Mutating a nanobody against an actinomycete DUF2218 protein

A lone phenylalanine, set on a strand amid a mostly helical surface rich in arginine and histidine, was the most distinctive residue of this site. The target was a DUF2218 domain-containing protein from Actinomycetes, and the binder was a nanobody.

Target sequence: MSDERSSTASVSTTSPERYAKQLAAHLGRRAQVRQIDGDTEITFDEGACLLQPGDNVLHLRASSRDEDGLAIVKDVVGRHLERFGQRHELRVDWHDE

Starting nanobody: QVKLEESGGGSVQTGGSLRLTCAASGRTSDIFYMGWFRQAPGKEREFVSGIYWVVSRPGYADSVKGRFTISRDNAKNTVDLQMNSLKPEDTAIYYCAAIDLDSLGTRPEDFDYWGQGTQVTVSS

The predicted pose of the binder on its target:
């Protein structure tokens, strides 16, 4: 059984699909991007993040084999999303599971 | 832009110690990974040590493993390299370097920002 660590965030936005596409386009330069039934998965060497657009919300689920990898994935995805949404003061608040 | 400034270089005898500090300024929120390279006369620049900005996961070249320790202080925007058990072979110009968040790597070719270098000389 894998010792996966995970963390989630729910980011309020009226443009969840746009931010998911923006994250995928930007991070896909160095990470692998895969579409899964309307969701987007971004895979790094350190772990992965699932982007799930909802009604006025973008759900994020970061995962990794260890806590350091999880921290790196949260940092990369979270910092980029907050920069993309800076004008609207988007905040990514992670909750570890 | 990120600006990097090294300090702590100098001369020491074999078996001695030195501590290098790299201070980052400018857009330090863009830093993903920071570390040290060195270049001896007539040789190519080589990786010495590096560390992620958000976690204490250090990396070391085999030639320095066990003798050098890298650490970071995010509040001061600094990375230190403690160099113990120094050998004449460690004589080089040591460069601080950093990887931008957008590069998402830790390979030598991924380093985006470079300092001017500080001389370390280890005498016999």
């Amino acid at each position: 059984m894998s010792d996966e660590r995970s963390s989630t965030a729910s980011v309020s936005t009226t443009s969840p699909e746009r931010y998911a596409k923006q994250l995928a386009a930007h991070l896909g330069r160095r990470a692998q991007v895969r579409q899964i039934d309307g969701d987007t998965e971004i895979t790094f060497d350190e772990g992965a993040c699932l982007l799930q657009p909802g009604d006025n919300v973008l759900h994020l689920r970061a995962s990794s084999r260890d806590e350091d990898g999880l921290a790196i994935v949260k940092d990369v995805v979270g910092r980029h999303l907050e920069r993309f949404g800076q004008r609207h003061e988007l905040r990514v608040d992670w909750h570890d599971e | 832009q990120v600006k990097l400034e090294e300090s702590g270089g100098g001369s020491v005898q074999t078996g001695g110690s030195l501590r290098l500090t790299c201070a980052a300024s400018g857009r330090t929120s863009d830093i993903f990974y920071m570390g040290w390279f060195r270049q001896a006369p007539g040789k190519e620049r080589e990786f010495v040590s590096g560390i992620y900005w958000v976690v204490s996961r250090p990396g070391y070249a085999d030639s320095v493993k066990g003798r050098f320790t890298i650490s970071r202080d995010n509040a001061k925007n600094t990375v230190d390299l403690q160099m113990n058990s120094l050998k004449p072979e460690d004589t080089a110009i040591y460069y601080c370097a950093a990887i931008d968040l957008d590069s998402l790597g830790t390979r030598p070719e991924d380093f985006d920002y470079w300092g001017q270098g500080t001389q370390v000389t280890v005498s016999s």

The structures were models, and every effect on binding was a computational judgment of the predicted interface, never a measurement. Numbering ran sequentially along each chain, without an antibody scheme.

At the start, the nanobody's CDR1 lay against target I72, V76, R79 and R83, and CDR2 reached target D66, D68, I72 and D75. CDR3 spanned two helical stretches, meeting target H26 and R30 on one and V76, R79 and H80 on the other. Each mutant was made from, and compared with, the current lead, initially this starting nanobody.

Mutant 1. D102→N changed a CDR3 aspartate that hydrogen-bonded to target H26 and H80. Predicted affinity was lower, and the mutant was dropped. No reliable binding mode emerged. Asparagine keeps the shape but loses the charge, so this basic part of the target probably favored an acid.

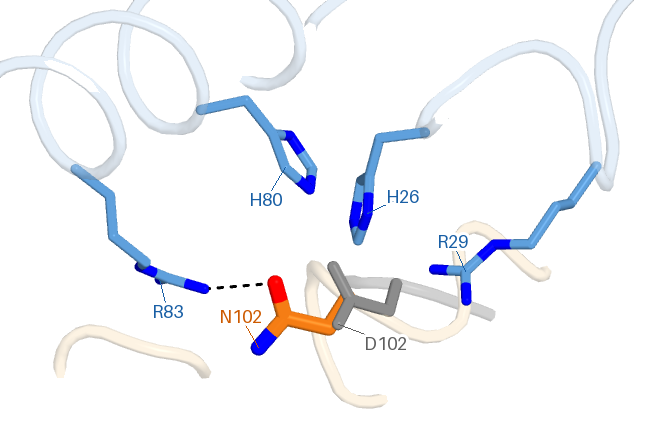
D102→N beside target H26, R29, H80 and R83, with the old side chain gray, the new one orange and target residues blue. These views use one predicted model apiece and draw its polar contacts as dashes; only those that persist from model to model count as bonds in the text.

Mutant 2. D30→Y + F32→V altered CDR1, where D30 formed a salt bridge with target R83 and F32 rested on target I72 and V76. The result was a predicted loss. Y30 only grazed target R79, V32 hardly reached target V76 and R79, and the nanobody's D102 lost its histidine hydrogen bonds. Either the missing charge or the smaller hydrophobic surface could have been responsible.

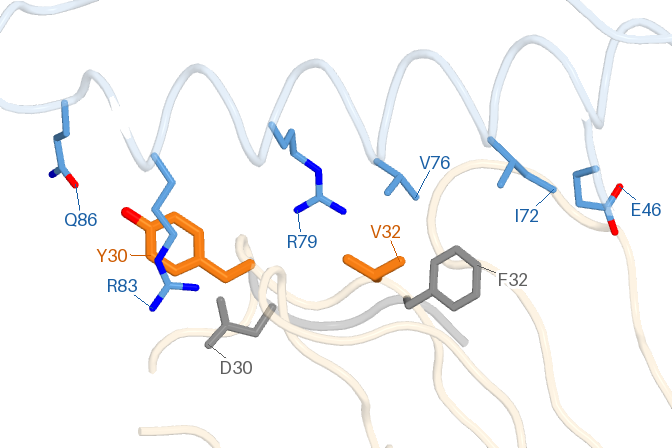
D30→Y + F32→V with target I72, V76, R79 and R83.

Mutant 3. Y52→T + R57→L replaced two CDR2 residues: Y52 lay on target I72, and R57 formed salt bridges with target D66 and D68. Predicted affinity fell sharply. The complex could not be modelled with confidence, and with a ring and a charge removed together, neither could be singled out.

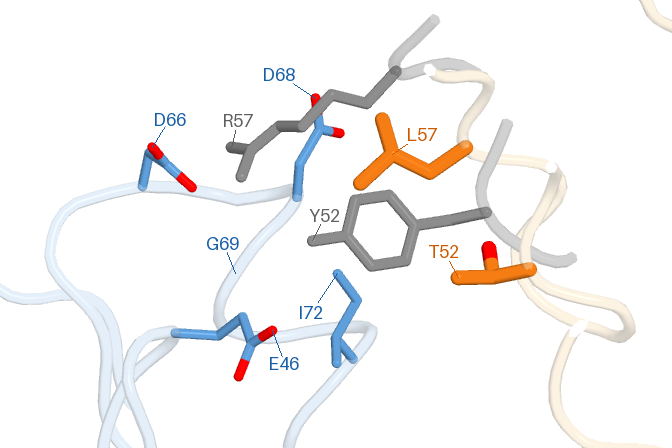
Y52→T + R57→L near target D66, D68 and I72.

Mutant 4. S29→G removed a CDR1 side chain whose residue hydrogen-bonded to target R79 through the backbone. Predicted affinity was essentially unchanged, and the current lead stayed. Glycine made the same bond, suggesting that the serine hydroxyl contributed little.

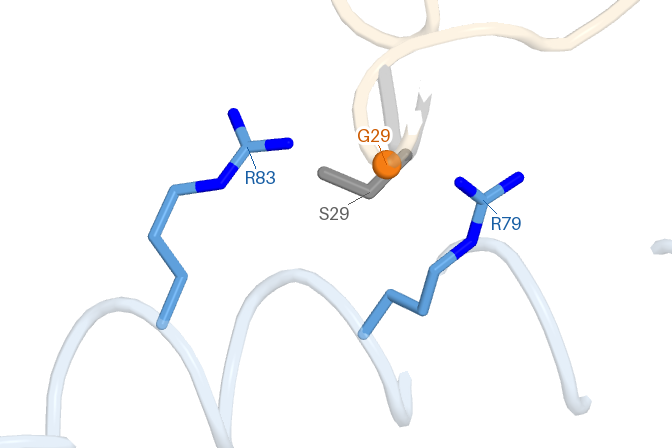
S29→G beside target R79 and R83.

Mutant 5. D30→F changed only the CDR1 partner in the salt bridge to target R83. This brought a predicted loss. The new ring lay against R83, but that contact apparently did not replace the attraction between opposite charges. It also suggested that losing D30 had contributed in mutant 2.

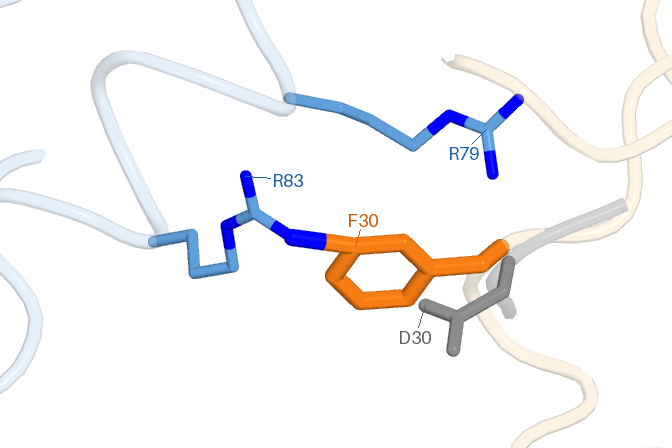
D30→F beside target R79 and R83.

Mutant 6. R57→H + S103→R changed the CDR2 arginine paired with target D66 and D68, and a CDR3 serine with a backbone hydrogen bond to target R30. Predicted affinity held about level, and neither mutation was kept. H57 hydrogen-bonded to target D68, while R103 put a positive charge near target R30. Both looked unfavorable electrostatically, so the contacts did not explain the tolerance.

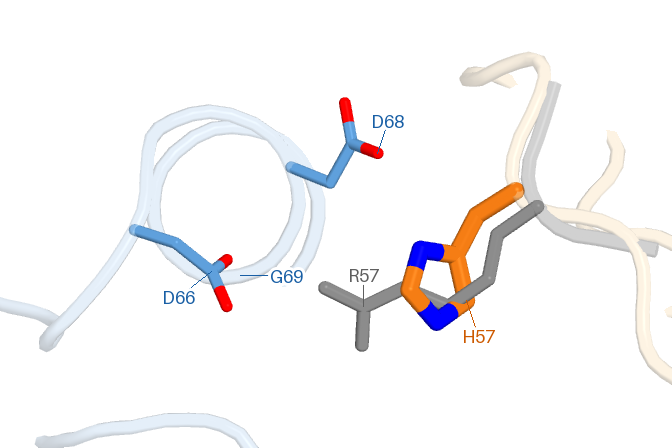
R57→H with target D66, D68 and G69.

Mutant 7. S29→A + G105→E combined a change at the CDR1 backbone contact to target R79 with one at a CDR3 glycine that brushed target R30. Predicted affinity was lower. There was no dependable model to inspect. Since position 29 had tolerated glycine, the loop may have needed the flexibility of G105, but the mutations were never separated.

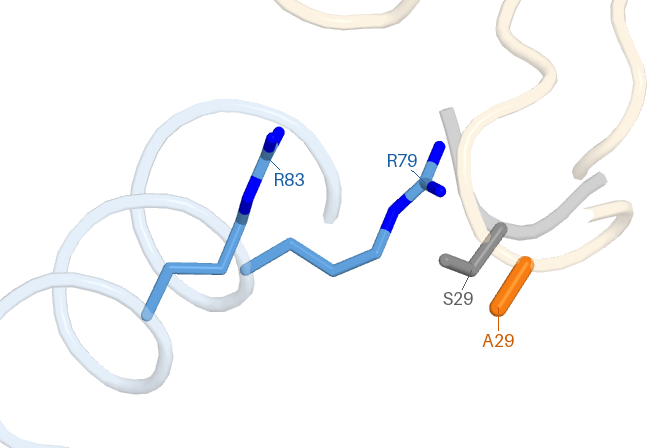
S29→A near target R79 and R83.

Mutant 8. Y52→N + L101→W replaced the CDR2 tyrosine on target I72 and a CDR3 leucine lying against target V76, R79 and H80. A large predicted loss followed, with no convincing placement of the nanobody. Tryptophan may have crowded the helix, asparagine may have left I72 uncovered, or both.

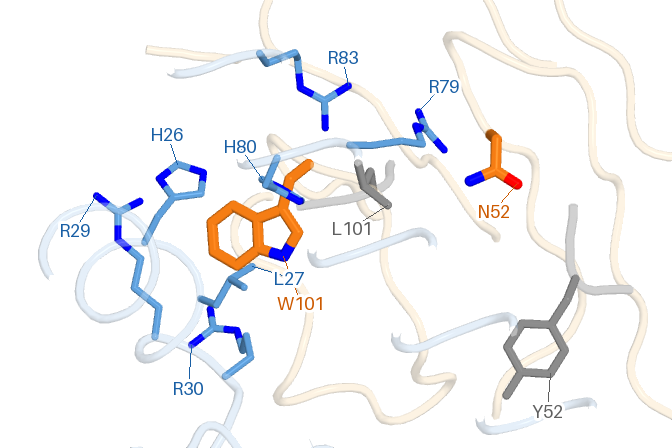
Y52→N + L101→W, with target H26, R30, R79, H80 and R83 among the residues shown.

Mutant 9. R57→W + L104→F put aromatic rings in place of the CDR2 arginine at target D66 and D68 and a CDR3 leucine touching target R30 and V76. Predicted affinity was much lower. No trustworthy complex was obtained. Tryptophan seemed a poor partner for the aspartates, though this pair alone could not assign the cause.

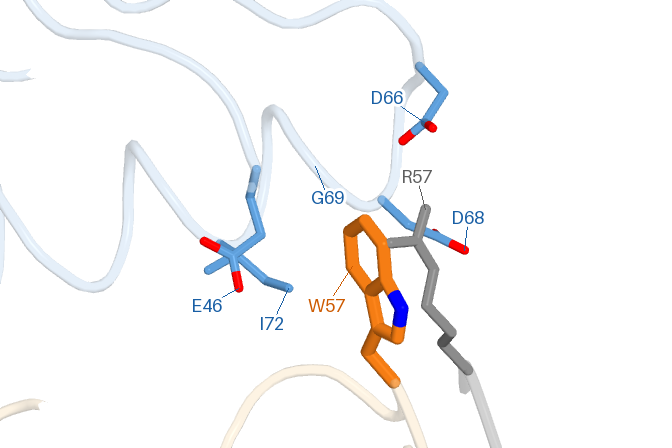
R57→W near target D66, D68 and I72.

Mutant 10. L104→F alone changed the CDR3 leucine on target R30 and V76. This gave a large predicted gain and became the current lead. The ring kept those contacts and also reached target L27, F44 and H80, apparently filling a pocket that leucine had only entered. Nearby, the nanobody's L101 gained a backbone hydrogen bond to target H80, while D102 exchanged its bond to H80 for a salt bridge with target R29. In hindsight, R57→W was the likely liability in mutant 9.

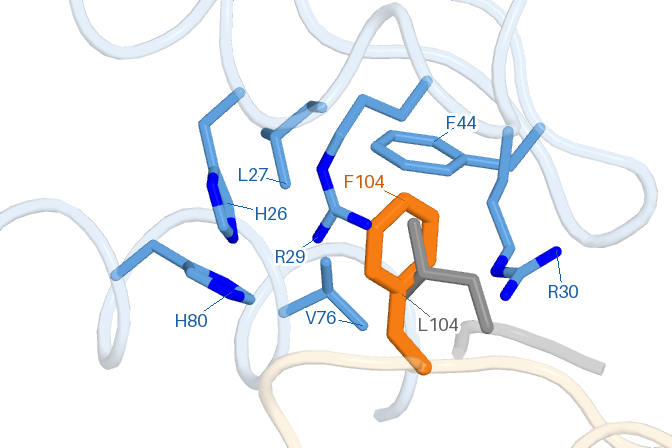
L104→F among target L27, R30, F44, V76 and H80.

Mutant 11. F104→A + D110→N changed that pocket ring and the CDR3 aspartate salt-bridged to target R30. Predicted affinity dropped steeply. A104 scarcely met target L27, V76 and H80, and N110 held no stable contact. An emptied pocket and a lost charge pair probably both counted.

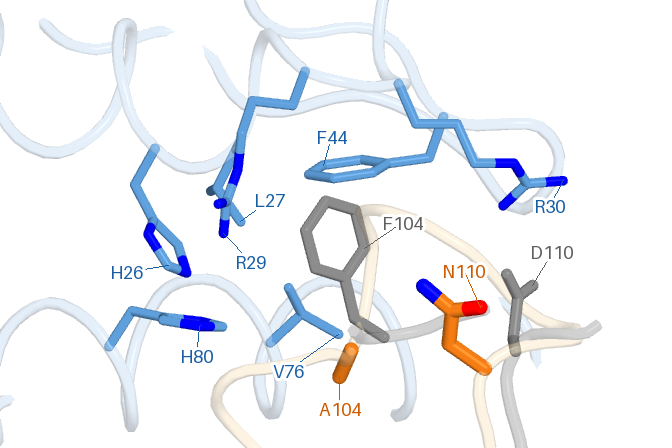
F104→A + D110→N with target L27, R30, F44, V76 and H80.

Mutant 12. D30→Y + L101→D replaced the CDR1 partner of target R83 and the CDR3 leucine, which now lay along target R79, H80 and R83. The predicted loss was large, and the binding mode was uncertain. Even among basic neighbors, a new acid did not rescue the removal of D30. The leucine's nonpolar contact with their side chains may have mattered more.

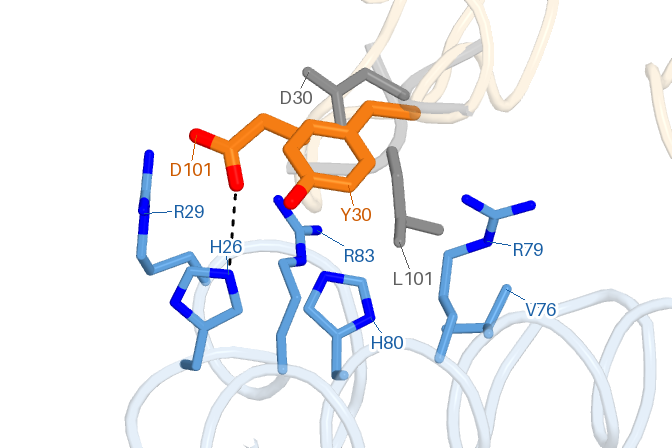
D30→Y + L101→D near target R79, H80 and R83.

Mutant 13. I31→L + Y52→M changed a CDR1 residue with a backbone bond to target R79 and the CDR2 tyrosine, which touched target I72 and now hydrogen-bonded to target E46. Predicted affinity was lower. L31 kept its bond, and M52 spread over target A71, I72 and D75 without the E46 bond. The nanobody's V54 left target I72 and D75 for R79, hinting that the tyrosine had helped position CDR2.

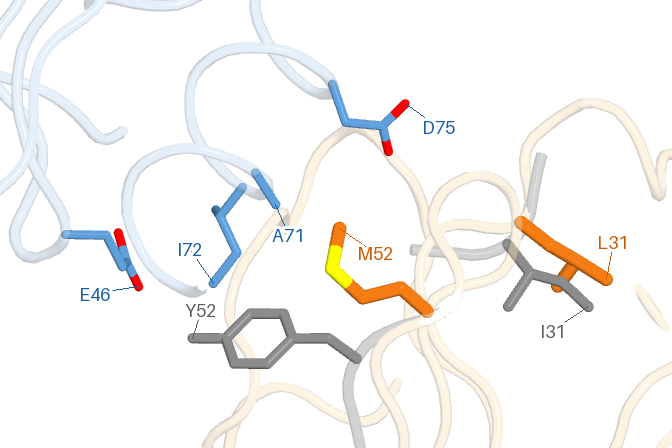
Y52→M + I31→L with target E46, A71, I72 and D75.

Mutant 14. V54→I + F104→L enlarged a CDR2 valine on target I72 and D75 and restored leucine in the pocket by target F44. The outcome was a large predicted loss. I54 added target A71, but L104 retained only target R30, and the nanobody's L101 lost its backbone bond to target H80. Given mutant 10, removing the ring was the likely cause.

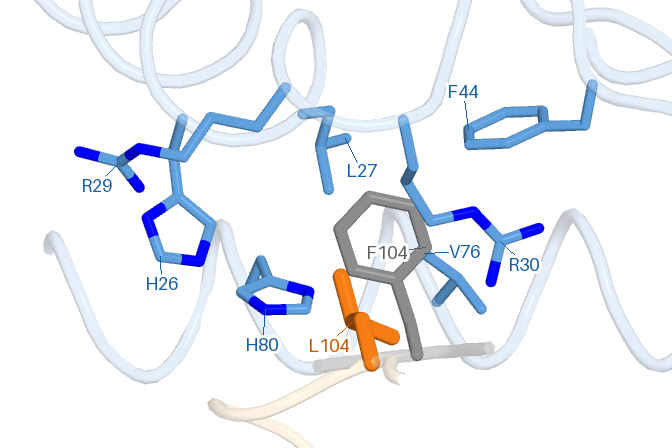
F104→L among target L27, R30, F44, V76 and H80.

Mutant 15. V54→Y + F104→W changed the same CDR2 valine on target I72 and D75 and the same CDR3 pocket ring. Predicted affinity was higher, and both mutations entered the current lead. Y54 lay against target D75 and R79, while W104 met target L27, R30, F44, V76 and H80, as phenylalanine had. The nanobody's Y52 lost its bond to target E46, so that bond seemed dispensable. A fuller pocket or tyrosine against arginine could have explained the gain.

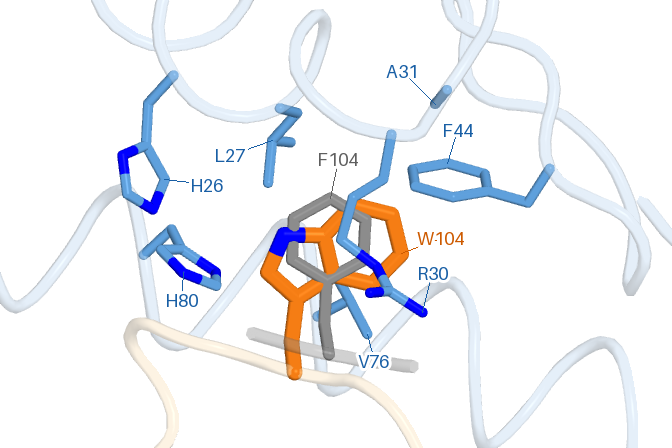
F104→W among target L27, R30, A31, F44, V76 and H80.

Mutant 16. S103→K changed the CDR3 serine, now only lightly touching target R30. Predicted affinity was far lower, and no credible complex formed in the model. Repulsion from R30 was plausible but not the whole story, because arginine had been tolerated here in mutant 6. That mutant also carried H57 and lacked the pocket ring, so context may have mattered.

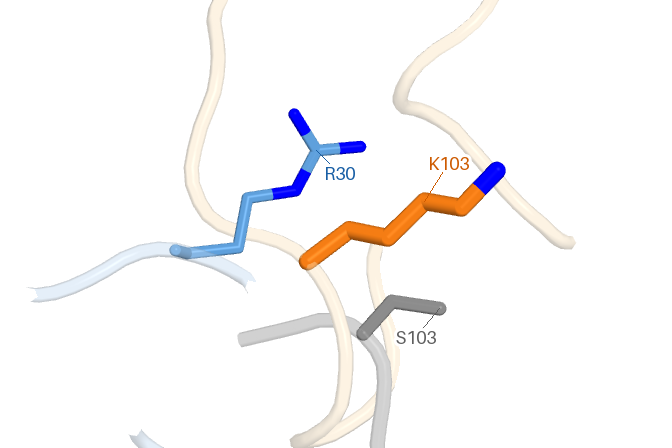
S103→K beside target R30.

Mutant 17. F32→Y + R57→K changed the CDR1 ring on target V76 and the CDR2 arginine, which by then lay against target D68 and I72 without a salt bridge. The pair produced a predicted gain and became the current lead. Y32 stayed on target V76, and K57 formed a salt bridge with target D68. The recovered charge pair was the more visible explanation, although neither mutation was tested alone.

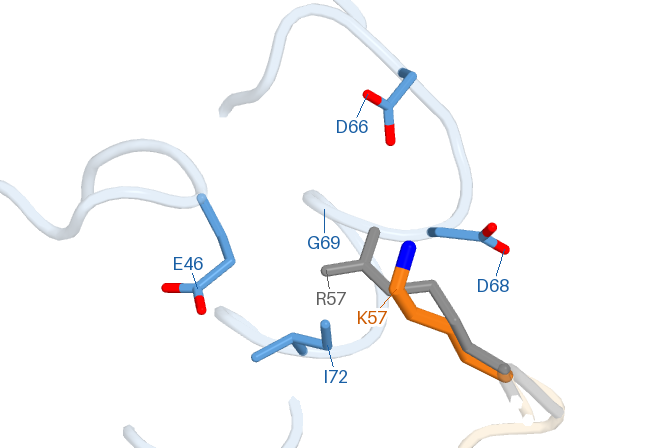
R57→K near target D66, D68 and I72.

Mutant 18. Y52→I + W104→F replaced the CDR2 tyrosine on target I72 and the CDR3 tryptophan in the pocket by target F44. A large predicted loss resulted, with no reliable binding mode. Phenylalanine had served well at 104 before, so suspicion fell on position 52, although the smaller pocket ring may also have contributed.

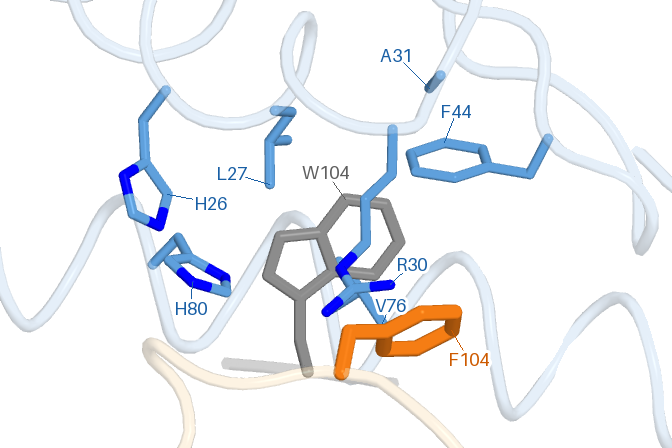
W104→F, overlaid on the earlier design's pose, with target L27, R30, F44, V76 and H80.

Mutant 17 was the best design overall, carrying F32→Y + V54→Y + R57→K + L104→W. Its interface was modelled confidently, and its predicted affinity was far higher than that of the starting nanobody.

Final nanobody: QVKLEESGGGSVQTGGSLRLTCAASGRTSDIYYMGWFRQAPGKEREFVSGIYWYVSKPGYADSVKGRFTISRDNAKNTVDLQMNSLKPEDTAIYYCAAIDLDSWGTRPEDFDYWGQGTQVTVSS

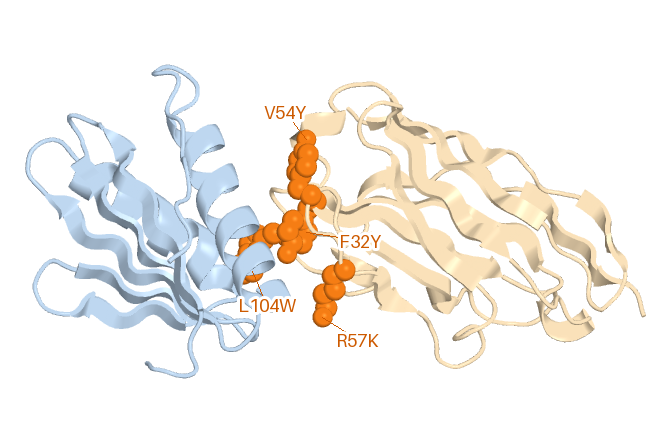
The final complex, with the target pale blue, the nanobody pale orange and side chains differing from the start as orange spheres.

What the predictions favored most clearly was a large aromatic residue at nanobody position 104, filling the pocket of target L27, R30, F44, V76 and H80. Around it they favored acids facing the target's arginines: D30 for R83, D102 for R29 and R83, and, with less direct evidence, D110 for R30. Leucine suited position 101, along target R79, H80 and R83.

On the other side, the favored design placed tyrosines at 32, 52 and 54 against target V76, I72 and R79, respectively, and lysine at 57 against target D68. Every mutant lacking Y52 had lower predicted affinity, though each carried a second mutation. The predictions argued against shrinking 104 to leucine or alanine, neutralizing D30 or D102, and putting lysine at 103. More tentatively, they disfavored replacing Y52 or L101, or setting a hydrophobic residue at 57 beside the target's aspartates.